# Shaping a nanobody against a ZrgA family zinc uptake protein

The target is a ZrgA family zinc uptake protein from an unclassified Marinobacter, and the sequence used here may be just one domain of it. The site lies mostly on beta strands, where nonpolar side chains sit among polar and acidic ones.

Target sequence: MPSRILPRLATNLITTLALSTTPALAGDNPGAHQHGQAVLQAAVEGQAIDVMLRTPAFNLLGFEYSPRSEEERSRQDQVRSWLSSTPLLSLTDGNCQVAAGQVDLHDDGTTEEHEHEHEHEHEHEHEHEHEEHGDEHDAAPTHRDVEVSQIIHCDRPIAGQELTSPMPERFSDLEELRLEWLSEHGQGSGSLSQDQPTVKLTP

The binder is a nanobody of 116 residues, numbered sequentially and not by an antibody scheme.

Starting binder: EVQLVESGGGLVQAGGSLGLSCSASGLTSSIRPDGWYRQAPGKQREFVARIMIGGSTTYADTVKGRFTISRDNAKNTVYLQMNSLKPEDTAVYYCSSFQFGAGRYWGQGTLVTVSS

In silico complex, binder last:
């Protein structure tokens, strides 16, 4: 699969380019799970912002396994509540509220019935140093992503305005929030962080 | 060339029900319908319902409890079951798909008219 080195970028190339004109559909889902990075999509129409966030759970919680202690459960509950009610994008100079929101933490034990298998077995023997007790009481957590959807309503039209996100300040493990946005005026992208928590929606 | 195609619109009396569906035609697999919006005459398009990749759903307050969004991944189709319809639900209903890196795709819309 790899090497379909027919890079779709060969614009100045003859016709081969046409082969990959459709964006990367296939298999190049580039490391969607990278700690410190999250993606926020926003569609703006009038006074509403429709957002979808995808992020590793680590960026929000500091862990990705199912909560094991009361402190971890409390943290997860606080984060769920915050994500449900706090606009992930807001007008810098206006008021916005979450009109509809849903948070999917994927904390349902995604590893149930999956056999495990297998090259894992030798992790148990490697070390006779012996601390082998931890290896089975956790779900097999390769990664856990969080998805958030919000419909945000603001008190004035949004296209072309400056927006801010409270996420970089709220979540210290989140280093970069990549924003992809679309509005009546066009589309664009930006990067939000603690040092740069605002973006202007001009194409 | 992918198009989102809605079907199921029509005329229905208040209190009635109607089911909408939306599927992607053209190249398959890469575009996945994920939501419904509507636009009443003279008003802005507004959100109705969304179903996320993990299956969680979100609804506008004005339809919560009466509308249900669902998805059939094998057919790459989303559905909107609308119950207890009111005249205020009269609108053109649009299917949508929001694709990271590509933006939002819209269908042509299907008209739902709810008579009193």
């Amino acid at each position: 699969m790899p090497s379909r080195i027919l890079p779709r970028l060969a614009t100045n190339l003859i016709t081969t380019l046409a082969l990959s004109t459709t964006p990367a559909l296939a298999g190049d889902n580039p490391g969607a799970h990278q700690h410190g990075q999250a993606v926020l999509q926003a569609a703006v129409e009038g006074q509403a912002i429709d957002v979808m966030l995808r992020t590793p759970a680590f960026n929000l919680l500091g862990f990705e396994y199912s909560p094991r202690s009361e402190e971890e459960r409390s943290r997860q509950d606080q984060v769920r509540s915050w994500l449900s009610s706090t606009p992930l994008l807001s007008l810098t100079d206006g008021n916005c509220q979450v009109a509809a929101g849903q948070v999917d933490l994927h904390d349902d034990g995604t590893t149930e019935e999956h056999e495990h298998e297998h090259e894992h077995e030798h992790e148990h023997e490697h070390e006779h140093e012996h601390e082998e007790h931890g290896d089975e009481h956790d779900a097999a957590p390769t990664h856990r992503d969080v998805e958030v959807s919000q419909i945000i309503h603001c008190d004035r039209p949004i296209a072309g305005q400056e927006l801010t996100s409270p996420m970089p300040e709220r979540f210290s493990d989140l280093e970069e929030l990549r924003l992809e946005w679309l509005s009546e005026h066009g589309q664009g992208s930006g990067s939000l962080s603690q040092d740069q928590p605002t973006v202007k929606l001009t194409p | 060339e992918v198009q989102l195609v809605e079907s199921g619109g029509g005329l229905v009396q208040a209190g009635g029900s109607l089911g909408l569906s939306c599927s992607a035609s053209g190249l398959t697999s890469s575009i996945r319908p994920d939501g419904w919006y509507r636009q009443a005459p003279g008003k802005q398009r507004e959100f109705v319902a969304r179903i996320m990749i993990g299956g969680s759903t979100t609804y506008a307050d004005t339809v919560k409890g009466r509308f249900t969004i669902s998805r059939d991944n094998a057919k790459n189709t989303v559905y909107l079951q609308m119950n207890s319809l009111k005249p205020e639900d009269t609108a053109v209903y649009y299917c949508s798909s929001f694709q990271f890196g590509a933006g939002r795709y819209w269908g042509q819309g299907t008209l739902v008219t709810v008579s009193s």

All structures and changes in binding described here are predicted, not measured. Each variant is built on and compared with the template, meaning the best design so far. The first template is the starting binder, which the model cannot place reliably on the target.

## The binder's CDR loops

The predicted consequence of F98N, in CDR3, is weakened binding. A small polar amide replaces an aromatic ring, but neither version has a dependable pose, so no particular contact can be blamed.

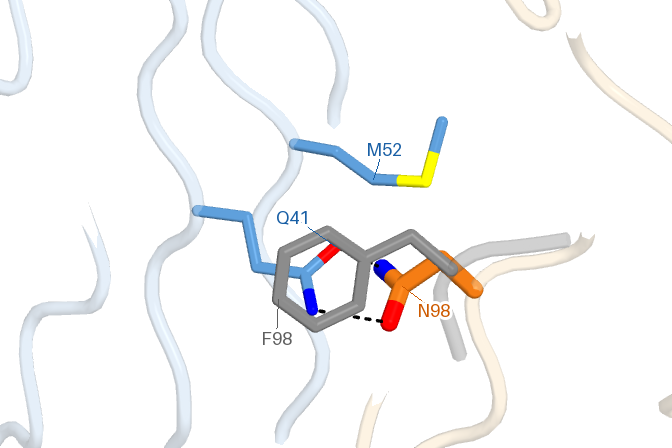
F98N near target Q41 and M52, with the old binder laid onto the new pose, the old side chain gray, the new one orange and target residues blue. Throughout, dashed lines are the polar contacts of just the one model drawn; the text counts only contacts that most of the models share.

Given F100L, also in CDR3, the model expects diminished binding. Leucine keeps the position nonpolar while giving up the flat ring. The placement remains uncertain and offers no explanation.

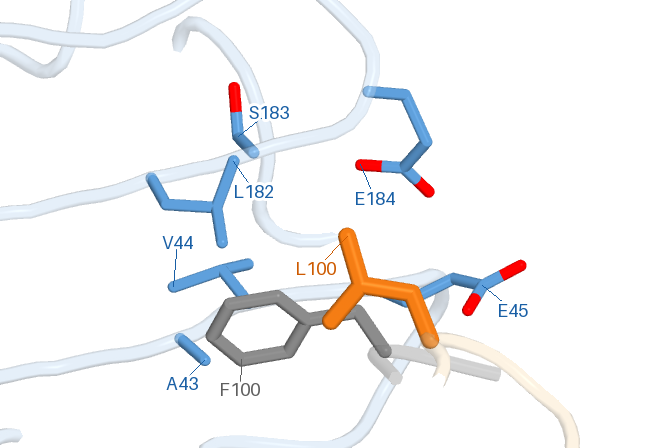
F100L near target A43, E45 and L182, with the old binder laid onto the new pose.

With S56T, in CDR2, predicted binding weakens. Threonine keeps the hydroxyl and adds a methyl group, and the binder still has no settled position.

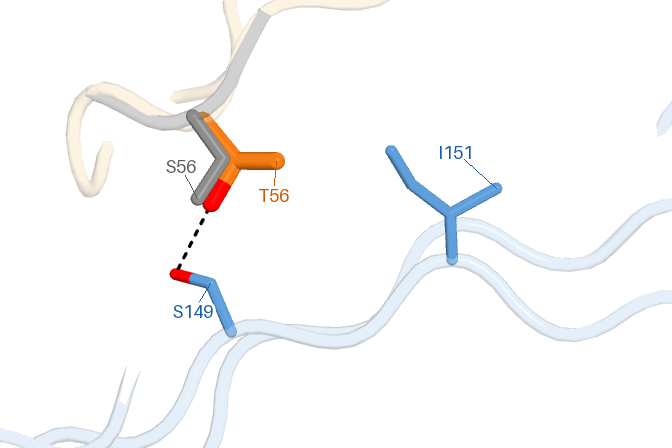
S56T near target S149 and I151, with the old binder laid onto the new pose.

The modelled consequence of F98W is weaker binding. A larger ring serves this CDR3 position no better than the small amide did, and again there are no trustworthy contacts to compare.

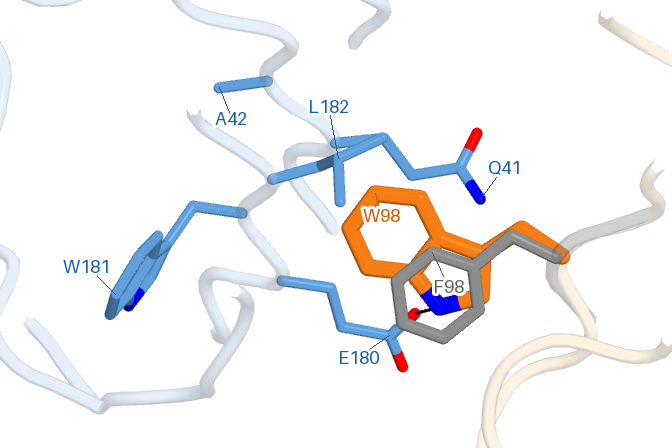
F98W near target Q41, E180 and L182, with the old binder laid onto the new pose.

Given M52T, in the binder's CDR2, binding is expected to decline. A long, flexible side chain becomes short and branched, with the pose unresolved in both cases.

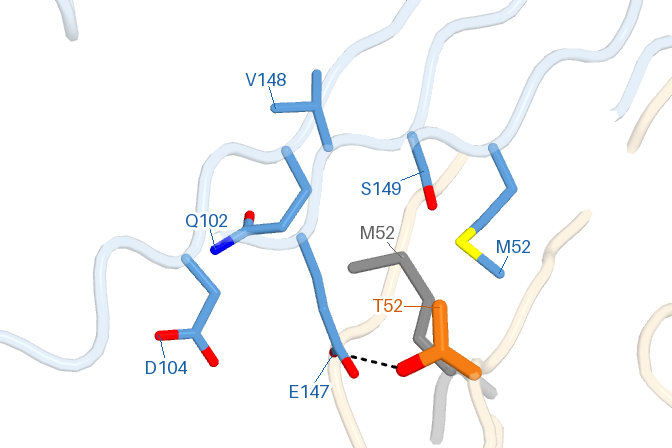
Binder M52T near target M52, Q102, E147 and S149.

With T58G, further along CDR2, computed binding weakens. Glycine removes the side chain and loosens the backbone, though the uncertain pose leaves open which effect matters.

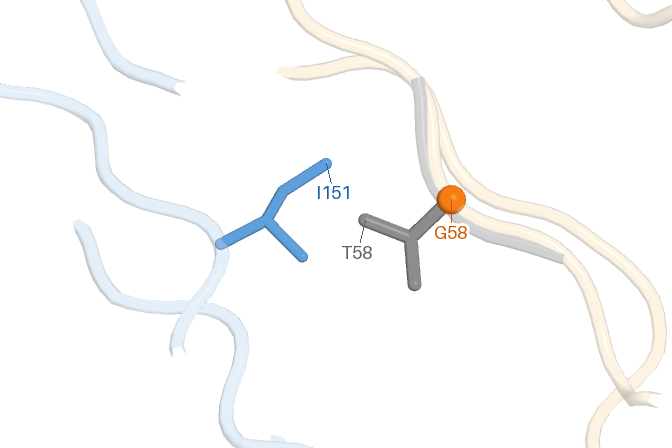
T58G near target I151, with the old binder laid onto the new pose.

The predicted consequence of S30I+T58S+Q99S+F100S is weakened binding. CDR1 gains a nonpolar side chain while positions in CDR2 and CDR3 shrink to serine. These effects cannot be separated, and no reliable pose emerges. The starting binder remains the template.

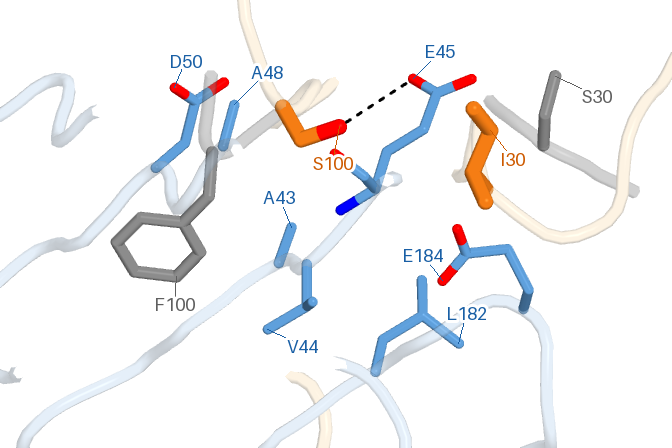
F100S and S30I with target A43, E45, D50 and L182, the old binder laid onto the new pose.

## CDR3 and CDR2 across the target's strands

Given R104I, near the end of CDR3, the model expects greatly improved binding. The binder now takes a defined position, with I104 resting against target Q41, A43 and L182. A compact nonpolar side chain plausibly suits the alanine and leucine better than a long, charged arginine does. This variant becomes the template, and its pose gives us contacts to reason from.

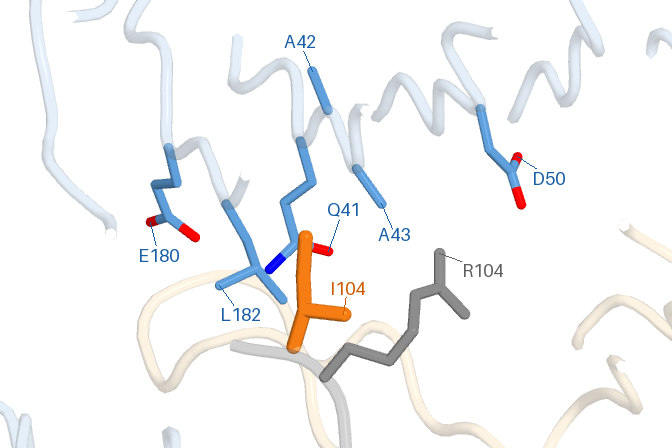
R104I with target Q41, A43 and L182.

With M52L, predicted binding weakens. The binder's methionine lies against target M52, Q102, E147 and S149, and leucine keeps these contacts except for S149. Its shorter, branched shape may fit this particular pose less well. The template keeps methionine.

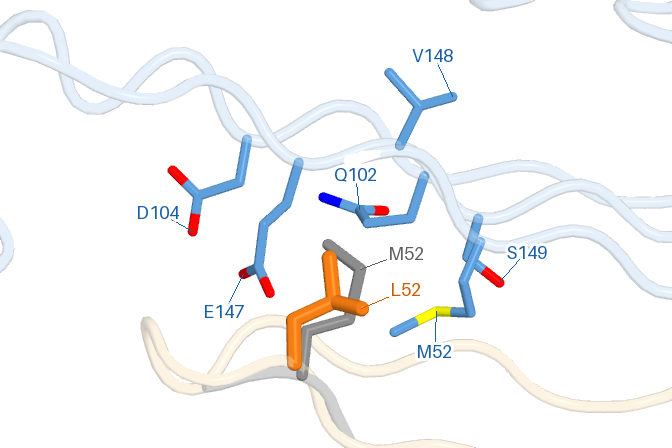
Binder M52L with target M52, Q102, E147 and S149.

The modelled consequence of F100I is much weaker binding. The phenylalanine ring in CDR3 spreads over target V39, Q41, M52, L53 and R54, whereas isoleucine reaches only V39 and R54. Binder F98 also loses target M52 and binder I104 loses target A43, although binder Q44 now meets target E45. Nonpolar character alone seems insufficient here, and the breadth of the ring probably matters.

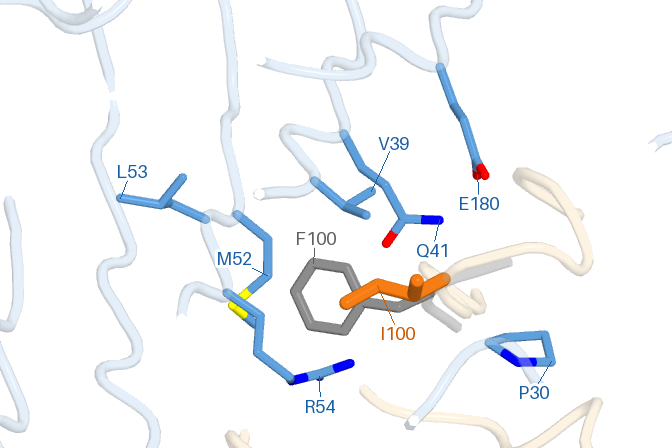
F100I with target V39, Q41, M52, L53 and R54.

Given G101I, in the binder's CDR3, binding is expected to fall sharply. The glycine backbone forms a hydrogen bond with target E180, while isoleucine makes no lasting contact. Binder F100 slips off target M52 and L53, and the salt bridge from binder R45 to target E45 breaks. New packing elsewhere, including binder F100 against target E180, does not compensate. The loop probably needs glycine's small size or backbone freedom.

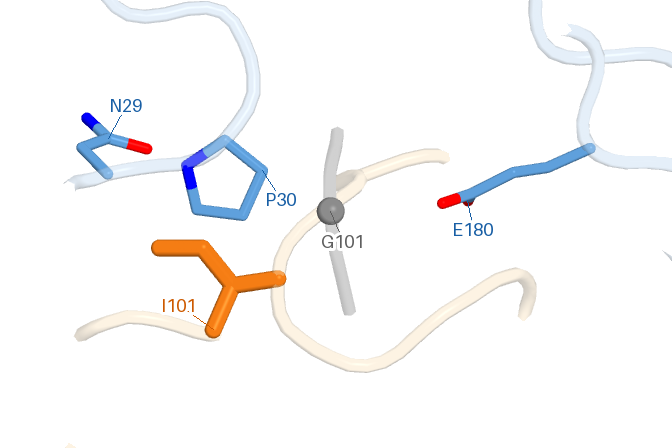
Binder G101I with target N29, P30 and E180.

With M52A+F98Y+I104F+Y105F, predicted binding weakens greatly. In the template, binder M52 anchors CDR2 on the strands, F98 covers target Q41, A43, D50 and M52, and I104 sits beside target L182. Only Y105 has no regular partner. The variant has no reliable pose, and although altering several contact residues at once is a likely cause, no single change can be blamed.

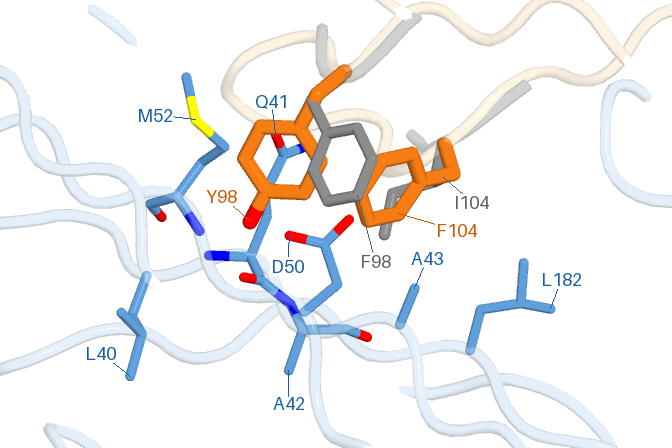
F98Y and I104F with target Q41, A43, D50, M52 and L182, the variant laid onto the earlier design's pose.

The computed consequence of F100T is much weaker binding. Threonine still touches target V39 and forms a hydrogen bond with R54, but it gives up Q41, M52 and L53. Binder F98 loses target D50 and binder I104 loses target Q41, while binder Q44 again meets target E45. As with isoleucine, a small branched residue appears unable to stand in for the ring, even with a hydrogen bond added. The template still carries only R104I.

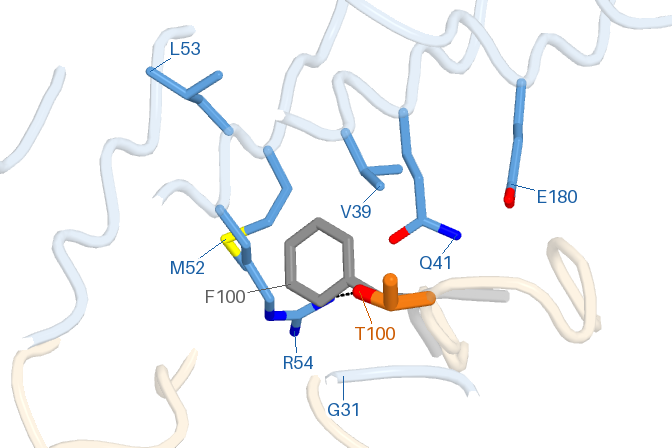
F100T with target V39, Q41, M52, L53 and R54.

## The CDR2 strand and the start of CDR3

Given T58I, the model expects improved binding. Threonine in CDR2 touches target A100 and G101, and isoleucine keeps both while extending to Q102 and S149. The pose shifts, and binder M52 picks up target V148. Isoleucine retains the branched shape that suits a strand and adds nonpolar surface, which likely lets it cover this patch more fully. The new template carries T58I+R104I.

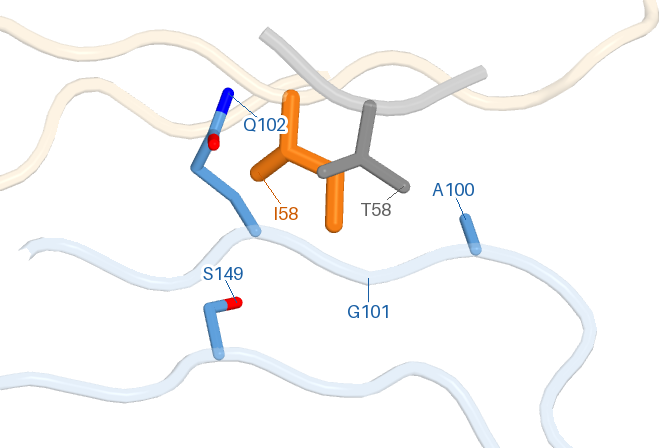
T58I with target A100, G101, Q102 and S149.

With F98S, predicted binding weakens greatly. The ring at the start of CDR3 lies across target Q41, A43, D50 and M52, and with serine in its place the model no longer finds a dependable pose. Since asparagine and tryptophan also fared worse in the starting binder, both the size and the shape of phenylalanine may count. F98 stays.

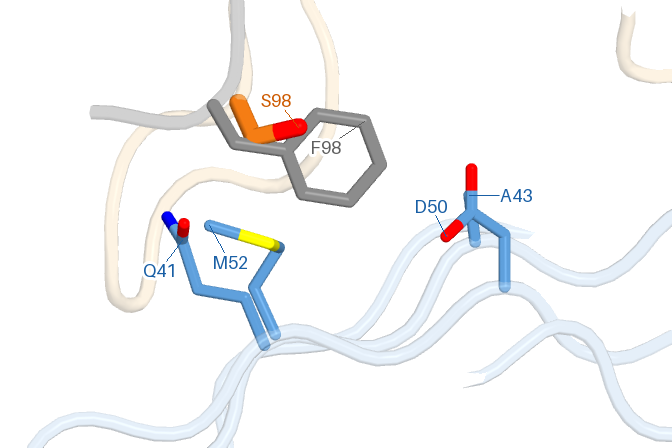
F98S with target Q41, A43, D50 and M52, the variant laid onto the earlier design's pose.

The modelled consequence of M52H is much weaker binding. In the current template, the binder's methionine runs along target Q102, D104, E147, V148 and S149. Histidine keeps only Q102 and S149, the pose moves, and binder R50 loses its packing against target M52. A rigid, polar ring probably follows this surface less well than an aliphatic side chain. The template is unchanged.

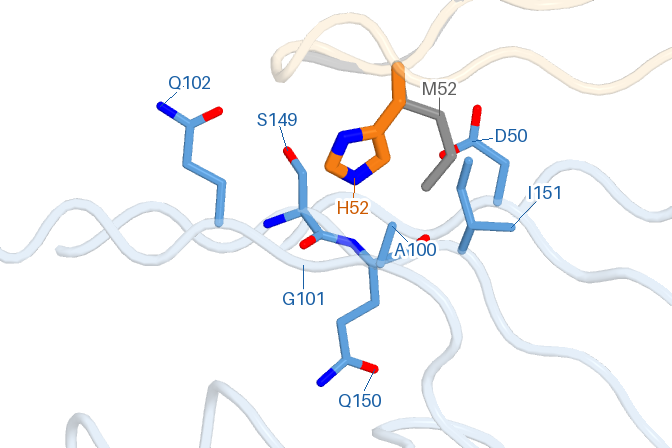
Binder M52H near target Q102, S149 and I151, with the old binder laid onto the new pose.

## The CDR2 tip and the other loops

Given D34M+M52L+I53S+A102G, binding is expected to improve. At binder position 53, serine keeps the backbone hydrogen bond to target E147 and trades isoleucine's packing for a side-chain hydrogen bond to the same residue. Binder L52 lies against target D104, E147 and S149, letting go of Q102 and V148. Position 34 in CDR1 has no steady partner before or after, and position 102 in CDR3 only grazes target E180 either way.

The pose also shifts. Binder P33 meets target M52, and the backbones of binder G54 and F100 form hydrogen bonds with target D104 and Q41, respectively. In exchange, binder S56 loses its hydrogen bond to target D104, F98 leaves target A43, and F100 stops packing against target Q41. The new hydrogen bonds may explain the gain, but no change can be credited alone. M52L was unfavorable by itself in an earlier template, so it may suit the new pose or simply be carried by its companions. The whole set enters the template.

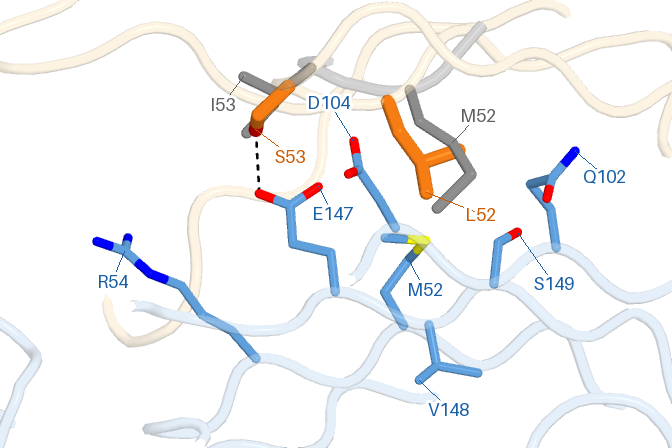
Binder M52L and I53S with target D104, E147 and S149.

With S53L, predicted binding weakens greatly. Leucine keeps the backbone hydrogen bond to target E147 but can only pack where serine's hydroxyl formed a bond. The pose shifts and binder F100 loses target E147. Binder S56 regains its bond to target D104, F100 packs against target Q41 again, and binder R32 moves away from the like charge of target R54, yet these do not offset the loss. In this template, a small hydrogen bond donor seems to suit the glutamate better than nonpolar bulk. S53 stays.

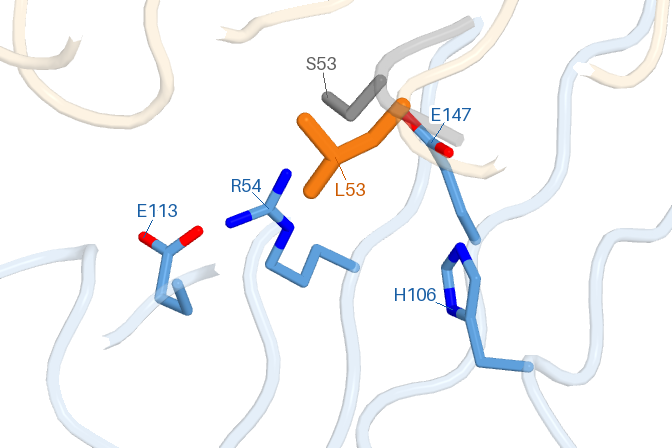
S53L with target R54, H106 and E147.

## The interface as a whole

The best design carries D34M+M52L+I53S+T58I+A102G+R104I. It is predicted to bind far better than the starting binder, and the model is confident in its interface.

Final binder: EVQLVESGGGLVQAGGSLGLSCSASGLTSSIRPMGWYRQAPGKQREFVARILSGGSTIYADTVKGRFTISRDNAKNTVYLQMNSLKPEDTAVYYCSSFQFGGGIYWGQGTLVTVSS

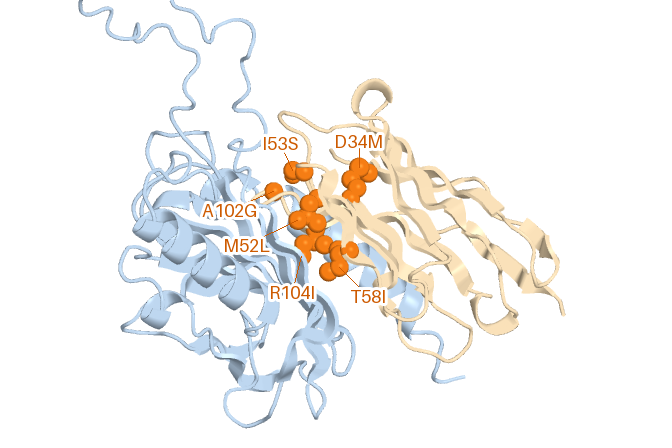
The whole final complex, with the target pale blue, the binder pale orange and the side chains that differ from the start as orange spheres.

In CDR3, the predictions favor phenylalanine at both 98 and 100, together covering the target surface around V39, Q41, D50, M52 and L53. They favor glycine at binder position 101, whose backbone bonds to target E180, and isoleucine over arginine at 104, beside target Q41.

In CDR2, they favor isoleucine at 58 against target A100, G101, Q102 and S149, and serine at 53 to bond with target E147. Binder position 52 does best with methionine or leucine, depending on the surrounding design. Further support comes from salt bridges between binder R45 and target E45 and between binder R50 and target D50. Binder Y37 also bonds to target D50, and binder F47 rests on target I151, though these supporting residues are never varied.

The predictions argue against shrinking either CDR3 phenylalanine, putting a bulky residue at binder position 101, or placing histidine at 52 or leucine at 53. Overall, they favor well-fitted nonpolar side chains across the target's strands, with small residues where the loops form hydrogen bonds to its acidic groups.